The target is tetratricopeptide repeat protein 30 from Ecdysozoa.

Target sequence: MKNFIIIITIFISQYLYDFLDALITQQTSPEEAYRKFDDLGNKHMEILRKATKRVQEARLNHDDGAVKKAVNDYEEALERYVPVLMAQAKIYWELGNYTQVEKIFRKSVEFCNEHDIWKLNVAHTLFMQENKFKEATGFYEPIVRKKYDNVSCVIFNFF

Starting minibinder: MSELERIVEAYESGKINLKEFIEALMEFLEENPEKGDEVLKKVAEVLFFGPFRRVTNEGSSSLRR

The predicted pose of the binder on its target:
């Protein structure tokens, strides 16, 4: 039991260290940093998929304790996955390659569709692509209802 | 002001560059290993939400007179 807790603590520290290392690597080699972020992201996608399966299995078994734990594990993995995803997307964003940014976000929709920061950055990415303005508005509207009076406030603050 | 907030302010004001920012965060984490998730969240906010973050700074400035 104690070894399991120690391993989780070490893993969290190692994950963060690897993330910060990838950020420094990006200063000299964006391509190498992208691969580091991709490795981290793939690891967390697997954790998210496994947690989703455990939720489904726990519900079929009517095991509320296992459902609660699996949901918590999912949420923790998601909070670690989103920054890595944003770091990967930012590499293409700074190059102005919004099509590639969109592809990265579409890959992650399975897990991130309810994440506020993800939704905002999807909306921004679609807005930068002139032929997708209507789709961008659809993502902005729920955000505005939560935090602002209207879509114009969100778009104005963006610019 | 917390130590983490001081590190972030130093980076956002241009007093330290990105490498110095990350190194300060690693030193902070050595002294505060339990704050890993807080640091991860702050790094994401500072580095990857640029247009959103830029708006937040302007709004705060106008409210503070």
């Amino acid at each position: 039991m104690k070894n399991f807790i120690i391993i989780i603590t070490i893993f969290i520290s190692q994950y963060l260290y690897d993330f910060l290392d990838a950020l420094i690597t990006q200063q000299t080699s964006p391509e190498e940093a992208y691969r580091k972020f991709d490795d981290l992201g793939n690891k967390h996608m697997e954790i998210l998929r496994k947690a989703t399966k455990r939720v489904q299995e726990a519900r079929l078994n009517h095991d509320d304790g296992a459902v609660k734990k699996a949901v918590n594990d999912y949420e923790e993995a998601l909070e670690r996955y989103v920054p890595v995803l944003m770091a990967q997307a930012k590499i293409y964003w700074e190059l102005g390659n919004y099509t590639q940014v969109e592809k990265i976000f579409r890959k992650s929709v399975e897990f991130c569709n309810e994440h506020d920061i993800w939704k905002l950055n999807v909306a921004h990415t679609l807005f930068m692509q002139e032929n997708k303005f209507k789709e961008a508005t659809g993502f902005y509207e729920p955000i505005v209802r939560k935090k602002y009076d209207n879509v114009s406030c969100v778009i104005f603050n963006f610019f | 002001m917390s130590e983490l907030e001081r590190i972030v302010e130093a980076y956002e004001s241009g007093k330290i560059n990105l490498k110095e920012f990350i190194e300060a965060l690693m030193e902070f984490l050595e002294e505060n290993p339990e704050k890993g998730d807080e640091v991860l969240k702050k790094v994401a906010e500072v580095l990857f939400f640029g247009p959103f973050r830029r708006v937040t700074n302007e709004g705060s400035s106008s409210l503070r007179r």

Every structure and every change in binding described here comes from computation, not from measurement.

The first mutant is K19R, in the binder's second helix, where Lys19 has no steady contact with the target. The predicted effect on binding is an improvement. Arg19 just grazes the target's Ile24, and the binder's Arg54 gains contact with the target's Phe158. Arginine's longer reach may help, though so light a touch explains little. This mutant becomes the working design.

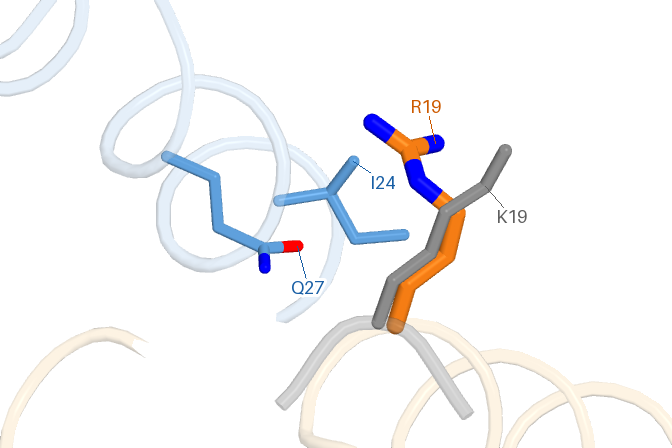
K19R beside the target's Ile24 and Gln27, with the old side chain in gray, the new one in orange and target residues in blue. Dashes in these pictures mark polar contacts in a single prediction; the text follows the consensus of the predictions, so the two can differ.

A44T alters a residue of the third helix that rests on the target's Pro83. The substitution is computed to strengthen binding. Thr44 keeps Pro83 and also reaches the target's Ile117, probably filling space that alanine leaves empty. The binder shifts, gaining a backbone hydrogen bond from its Phe48 to the target's Asn121, while losing another to the target's Lys90 and the salt bridge from its Asp37 to the target's Arg80. We keep Thr44.

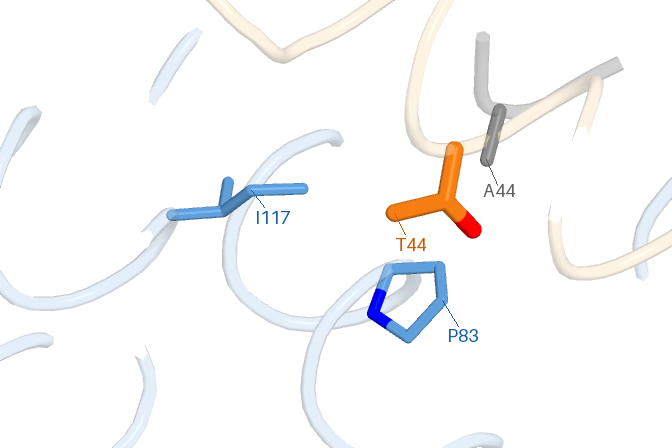
A44T with the target's Pro83 and Ile117.

In the same helix, V39I replaces a valine that has no steady contact in the working design. Predicted affinity stands above that of the working design. Ile39 packs against the target's Leu16, so the added carbon plausibly bridges a small hydrophobic gap. The pose moves again, bringing the binder's Leu25 and Leu29 onto the target's Leu20 and Tyr17, respectively. Ile39 is carried forward.

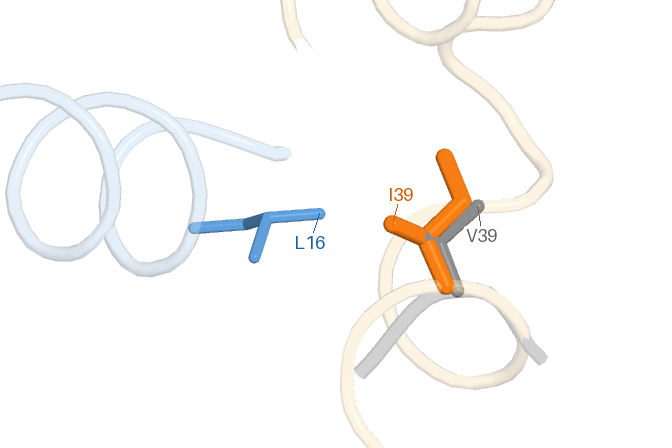
V39I with the target's Leu16.

V55I makes the same exchange in the binder's C-terminal loop, where Val55 lies against the target's His124. The modelled mutant shows about the same affinity as the working design. Ile55 touches the target's Met128 as well as His124, but extra contact on a presumably mobile loop seems to be worth little. Val55 stays.

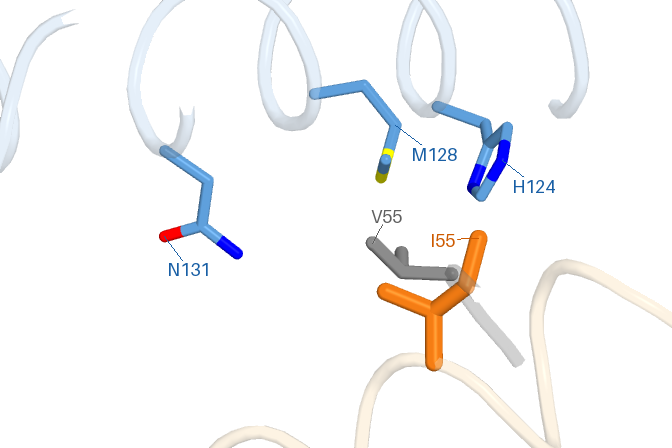
V55I with the target's His124, Met128 and Asn131.

Earlier in that loop, F48Y adds a hydroxyl to a ring that sits on the target's Pro83, Met86, Ala87 and Lys90. The computed change in binding is an increase. Tyr48 holds the last three and lets go of Pro83. A ring with a polar tip may suit a hydrophobic patch bordered by lysine, but no new hydrogen bond appears to account for the gain. Tyr48 joins the working design.

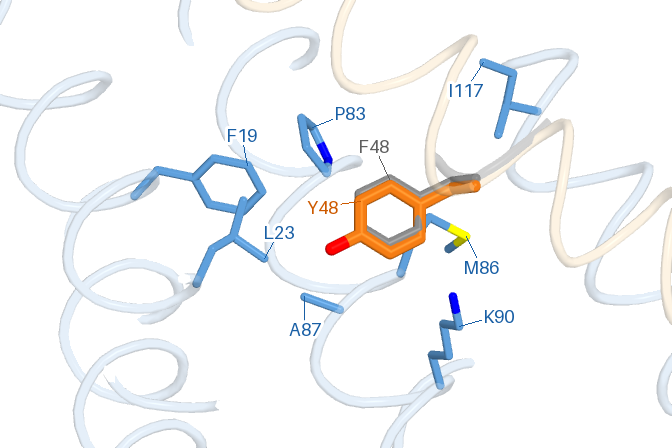
F48Y among the target's Phe19, Leu23, Pro83, Met86, Ala87, Lys90 and Ile117.

Next comes L29W/P33Q/Y48I. Leu29, in the second helix, touches the target's Ser13, Leu16 and Tyr17. Pro33, in the following loop, touches the target's Thr9 and hydrogen bonds through its backbone to Ser13, while Tyr48 sits as just described. The expected effect on binding is a reduction. On the target, Trp29 adds Ile12, Gln33 moves to Phe11, and Ile48 trades Lys90 for Phe19 and Pro83. The binder shifts, and its Ile22, Leu25 and Met26 each lose contact with a partner. Disturbed packing along the second helix may be the cost, but we cannot blame any one substitution. All three are dropped.

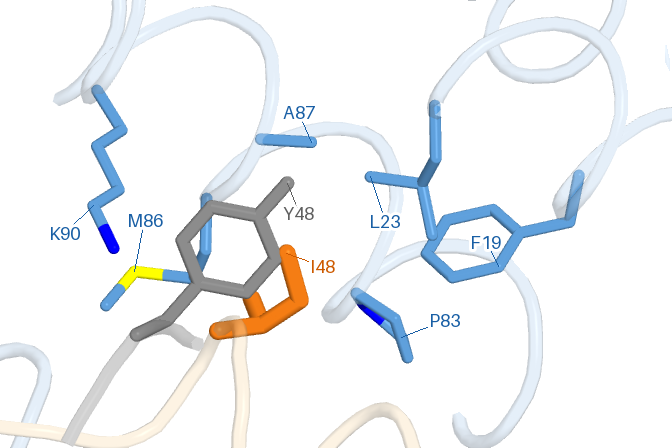
Y48I with the target's Phe19, Leu23, Pro83, Met86, Ala87 and Lys90.

L25F changes a leucine of the second helix that lies against the target's Leu20. It is predicted to weaken binding greatly. Phe25 finds no steady partner, and in the altered pose the binder's Met26 loses the target's Asp21, while its Leu29 loses Ser13 and Tyr17. The ring is probably the wrong shape for this space and unseats its neighbours. Leu25 is retained.

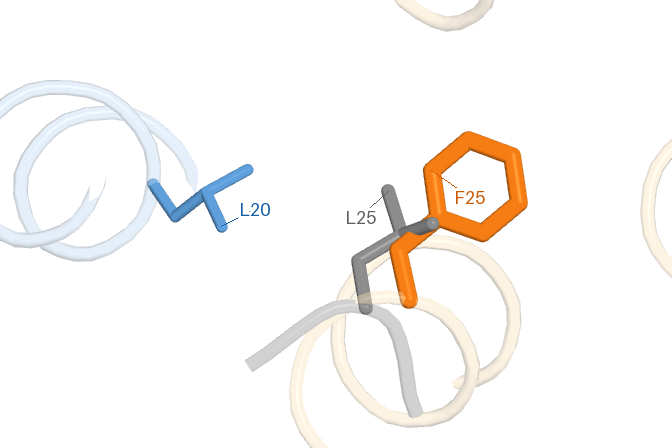
L25F with the target's Leu20.

E34D shortens an acidic residue in the loop between the second and third helices, where Glu34 only brushes the target's Ile12. Computed affinity is about level with that of the working design. Asp34 has no steady contact, and with the charge preserved there was presumably little to lose. We keep Glu34.

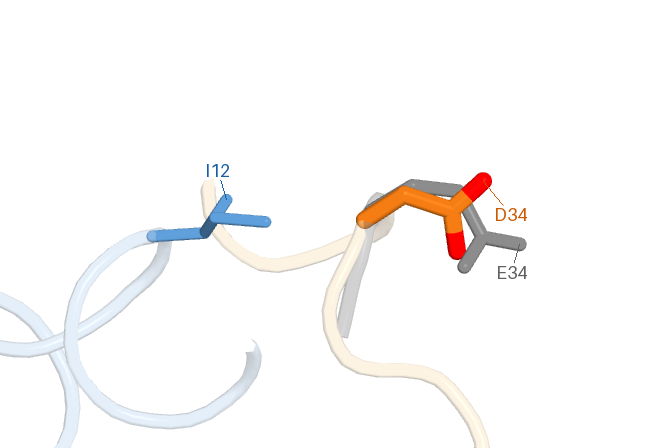
E34D with the target's Ile12.

M26L/G36A/L40Y spans both helices. Met26 rests on the target's Leu20 and Asp21, Gly36 skims its Ser13, Tyr15 and Leu16, and Leu40 lies among its Tyr15, Leu16, Phe19, Arg80 and Pro83. The mutant shows a predicted loss in affinity. Leu26 exchanges Asp21 for the target's Tyr17, Ala36 touches as lightly as glycine, and Tyr40 keeps leucine's partners while hydrogen bonding to the backbone of Arg80. The binder moves, and its Leu29 and Pro33 lose their hold on Ser13. Tyrosine's bulk could be responsible, though it is not tested alone. The working design is unchanged.

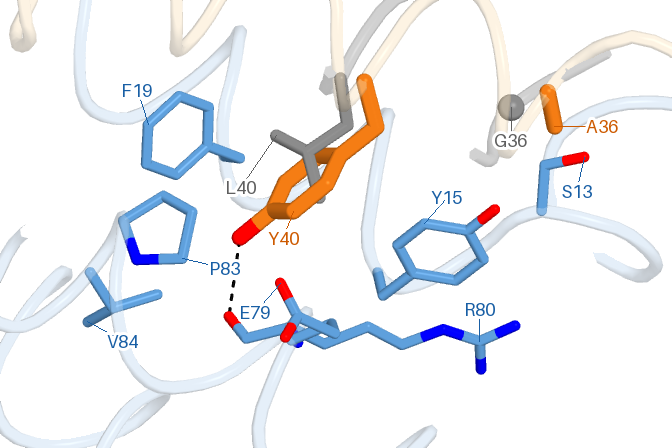
L40Y and G36A with the target's Ser13, Tyr15, Phe19, Glu79, Arg80, Pro83 and Val84.

L40M changes only that leucine, in the same surroundings. The modelled change in binding is a large decrease. Met40 touches the same target residues, and the binder's Met26 slips off the target's Asp21, which hardly explains so large a drop. A long, flexible chain may fit here less well than a compact, branched one. The substitution is discarded.

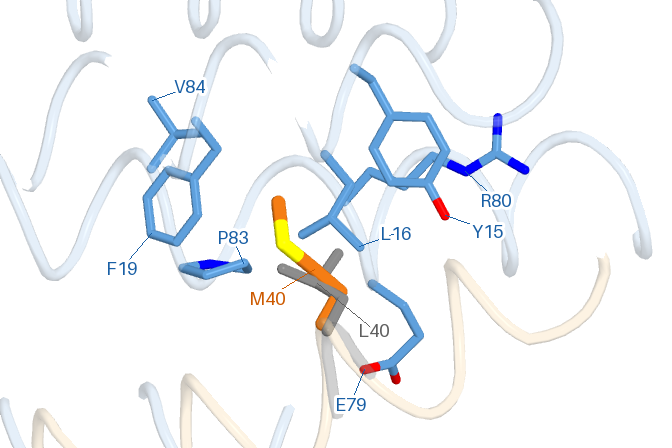
L40M among the target's Tyr15, Leu16, Phe19, Glu79, Arg80, Pro83 and Val84.

At the end of the third helix, L47N replaces a leucine in light contact with the target's Leu23 and Lys90. The predicted effect on binding is a steep reduction. Asn47 has no steady contact and the binder resettles. Its Tyr48 and Phe49 gain partners, but its Asp37 loses hydrogen bonding to the target's Tyr15. Leucine may support the binder's own hydrophobic packing in a way that a polar amide cannot. Leu47 remains.

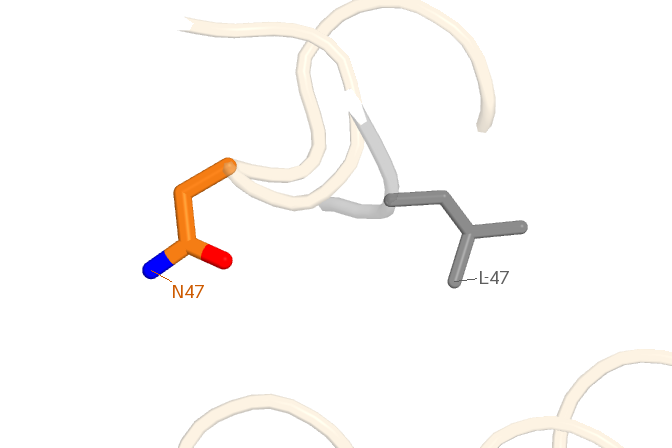
L47N, with the old binder laid onto the new pose and no target residue near enough to draw.

L18Y/G36A/L40V revisits Gly36 and Leu40, whose contacts are as before, and also changes Leu18, which grazes the target's Gln27 from the second helix. The combination is computed to strengthen binding. Tyr18 settles against Gln27. Ala36 now packs against the target's Ser13 and Tyr15, with a backbone hydrogen bond to the latter, while Val40 touches only Tyr15 and Leu16. A smaller residue at 40 may let the third helix sit closer, which would fit the results with methionine and tyrosine, but the credit belongs to the set. All three enter the working design.

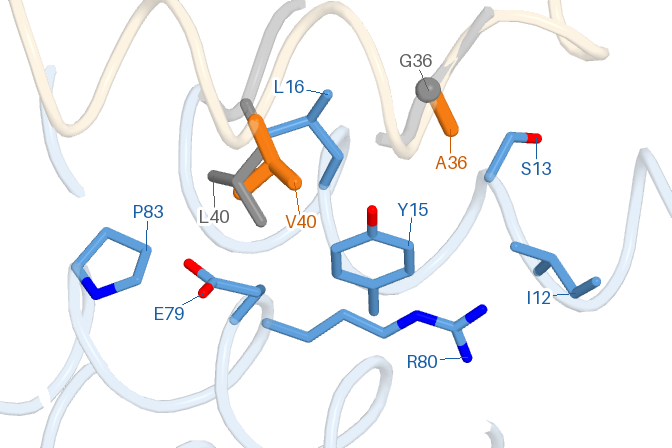
L40V and G36A with the target's Ile12, Ser13, Tyr15, Leu16, Glu79, Arg80 and Pro83.

In L25I/M26F/Y48A, the outgoing Leu25 touches the target's Leu20, and Met26 its Tyr17, Leu20 and Asp21. Tyr48 covers the target's Pro83, Met86 and Ala87 and hydrogen bonds through its backbone to Asn121. Predicted affinity falls far below that of the working design. No reliable pose emerges, so we cannot read off new contacts. Reshaping the second helix's packing while removing the loop's ring probably disturbs both patches at once. None of these is kept.

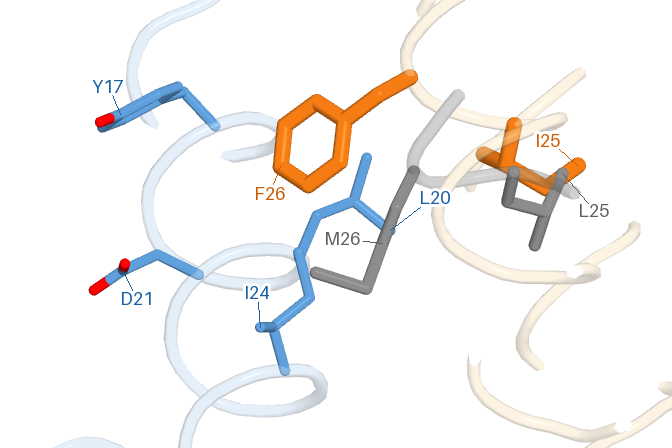
M26F and L25I with the target's Tyr17, Leu20, Asp21 and Ile24.

E30D shortens a glutamate of the second helix that leans on the target's Tyr17. The mutant is expected to bind about as well as the working design. Asp30 no longer reaches the ring, which suggests that this contact contributes little here. Glu30 stays.

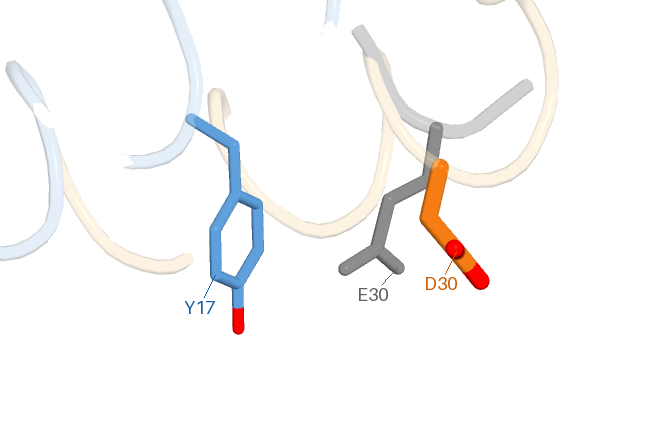
E30D with the target's Tyr17.

M26Q changes only the methionine that spans the target's Tyr17, Leu20 and Asp21. The computed change in binding is a large decrease. Gln26 still meets Tyr17 and Leu20 but not Asp21, and the binder's Ala36 loses the target's Ser13. An amide pressed against hydrophobic groups probably pays for shedding its water. Since the mutants containing Leu26 and Phe26 also score poorly in prediction, methionine's shape may matter too. We retain it.

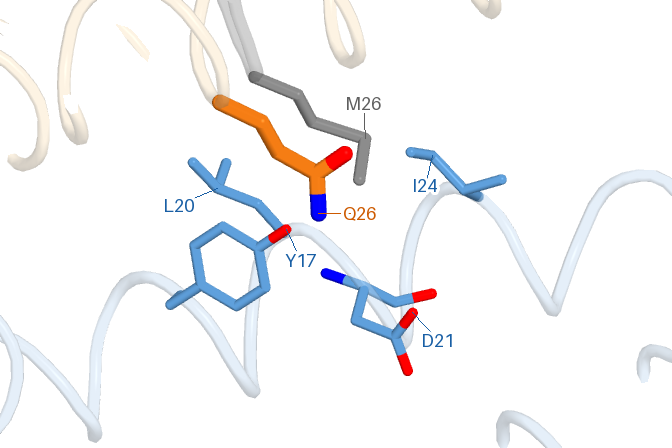
M26Q with the target's Tyr17, Leu20, Asp21 and Ile24.

E23L/F49P/R54N combines one substitution in the second helix with two in the C-terminal loop. Glu23 just reaches the target's Ile24, Phe49 lies on its Ile117 and Leu120, and Arg54 has no steady partner. The predicted effect on binding is an improvement. Leu23 packs against Ile24, whereas Pro49 only brushes Ile117, and Asn54 the target's Trp93 and Met128. The binder's Arg19 takes over the target's Gln27 from Tyr18, adding a hydrogen bond, and its Glu30 hydrogen bonds to the target's Tyr17. Leucine should suit Ile24 better than a charge does, and proline may stiffen the loop, but their shares cannot be separated. All three are carried forward.

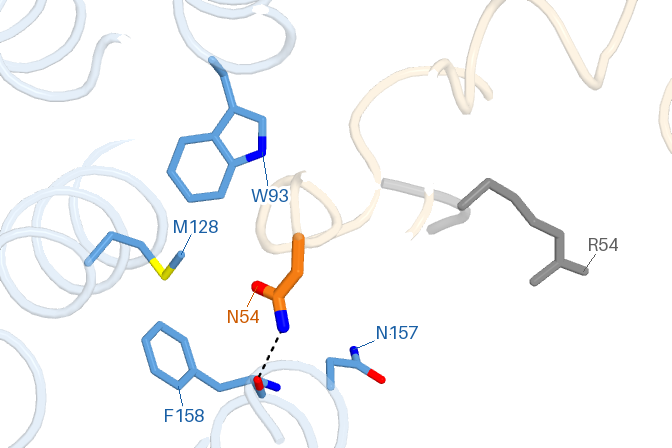
R54N with the target's Trp93, Met128, Asn157 and Phe158, the old binder laid onto the new pose.

V55Q puts a polar side chain where Val55 now skims the target's Trp93, Glu94 and Tyr98. It is predicted to leave binding essentially unchanged. Gln55 rests against Glu94. As isoleucine is also neutral here, this position probably lies at a tolerant edge of the interface. Val55 is kept.

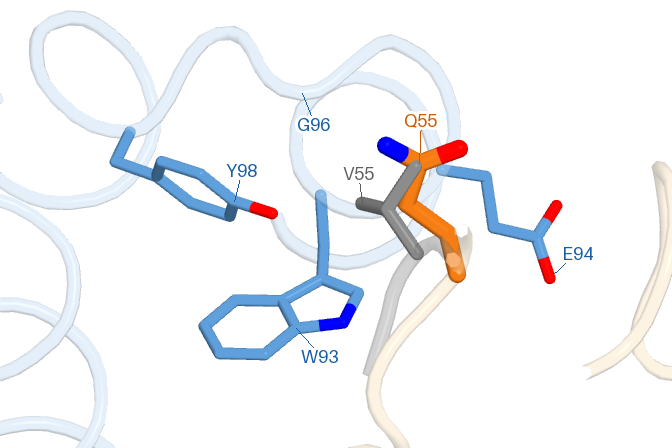
V55Q with the target's Trp93, Glu94, Gly96 and Tyr98.

The best design overall is therefore the one completed by E23L/F49P/R54N, carrying L18Y/K19R/E23L/G36A/V39I/L40V/A44T/F48Y/F49P/R54N. It is predicted to bind far better than the starting design, with a confidently modelled interface.

Final sequence: MSELERIVEAYESGKINYREFILALMEFLEENPEKADEIVKKVTEVLYPGPFRNVTNEGSSSLRR

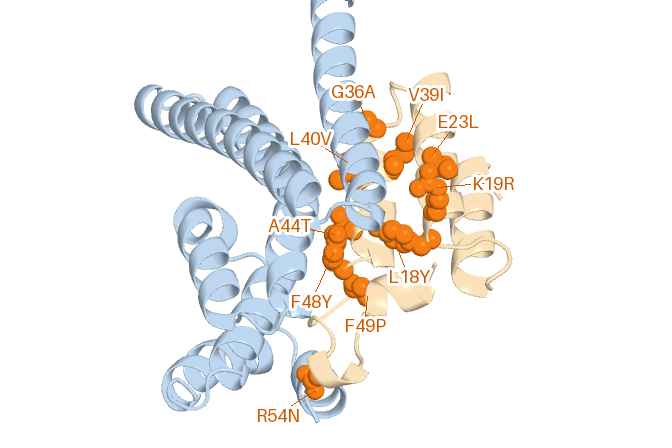
The final complex, with the target in pale blue, the binder in pale orange and the side chains that differ from the start as orange spheres.

The predictions favor a binder that covers two mainly hydrophobic patches. The first runs along the target's Leu16, Tyr17, Leu20 and Ile24. It is met by the binder's Ile22, Leu23, Leu25, Met26 and Leu29, together with Ile39 and a compact Val40 from the third helix. Arg19, Glu30 and Asp37 supply polar links to the target's Gln27, Tyr17 and Arg80, respectively.

The second patch includes the target's Pro83, Met86, Ala87, Lys90 and Trp93, and is covered by aromatic rings from the binder's loop. These are Tyr48, preferred over phenylalanine, and Phe52, which is never varied. Nearby, threonine is favored over alanine at binder position 44.

The predictions argue against a ring at binder position 25, methionine and perhaps other long side chains at 40, and a polar amide at 26 or 47, while positions 30, 34 and 55 tolerate the substitutions tried. Overall, they favor side chains that fit closely without unseating their neighbours, rather than those that simply touch more of the target.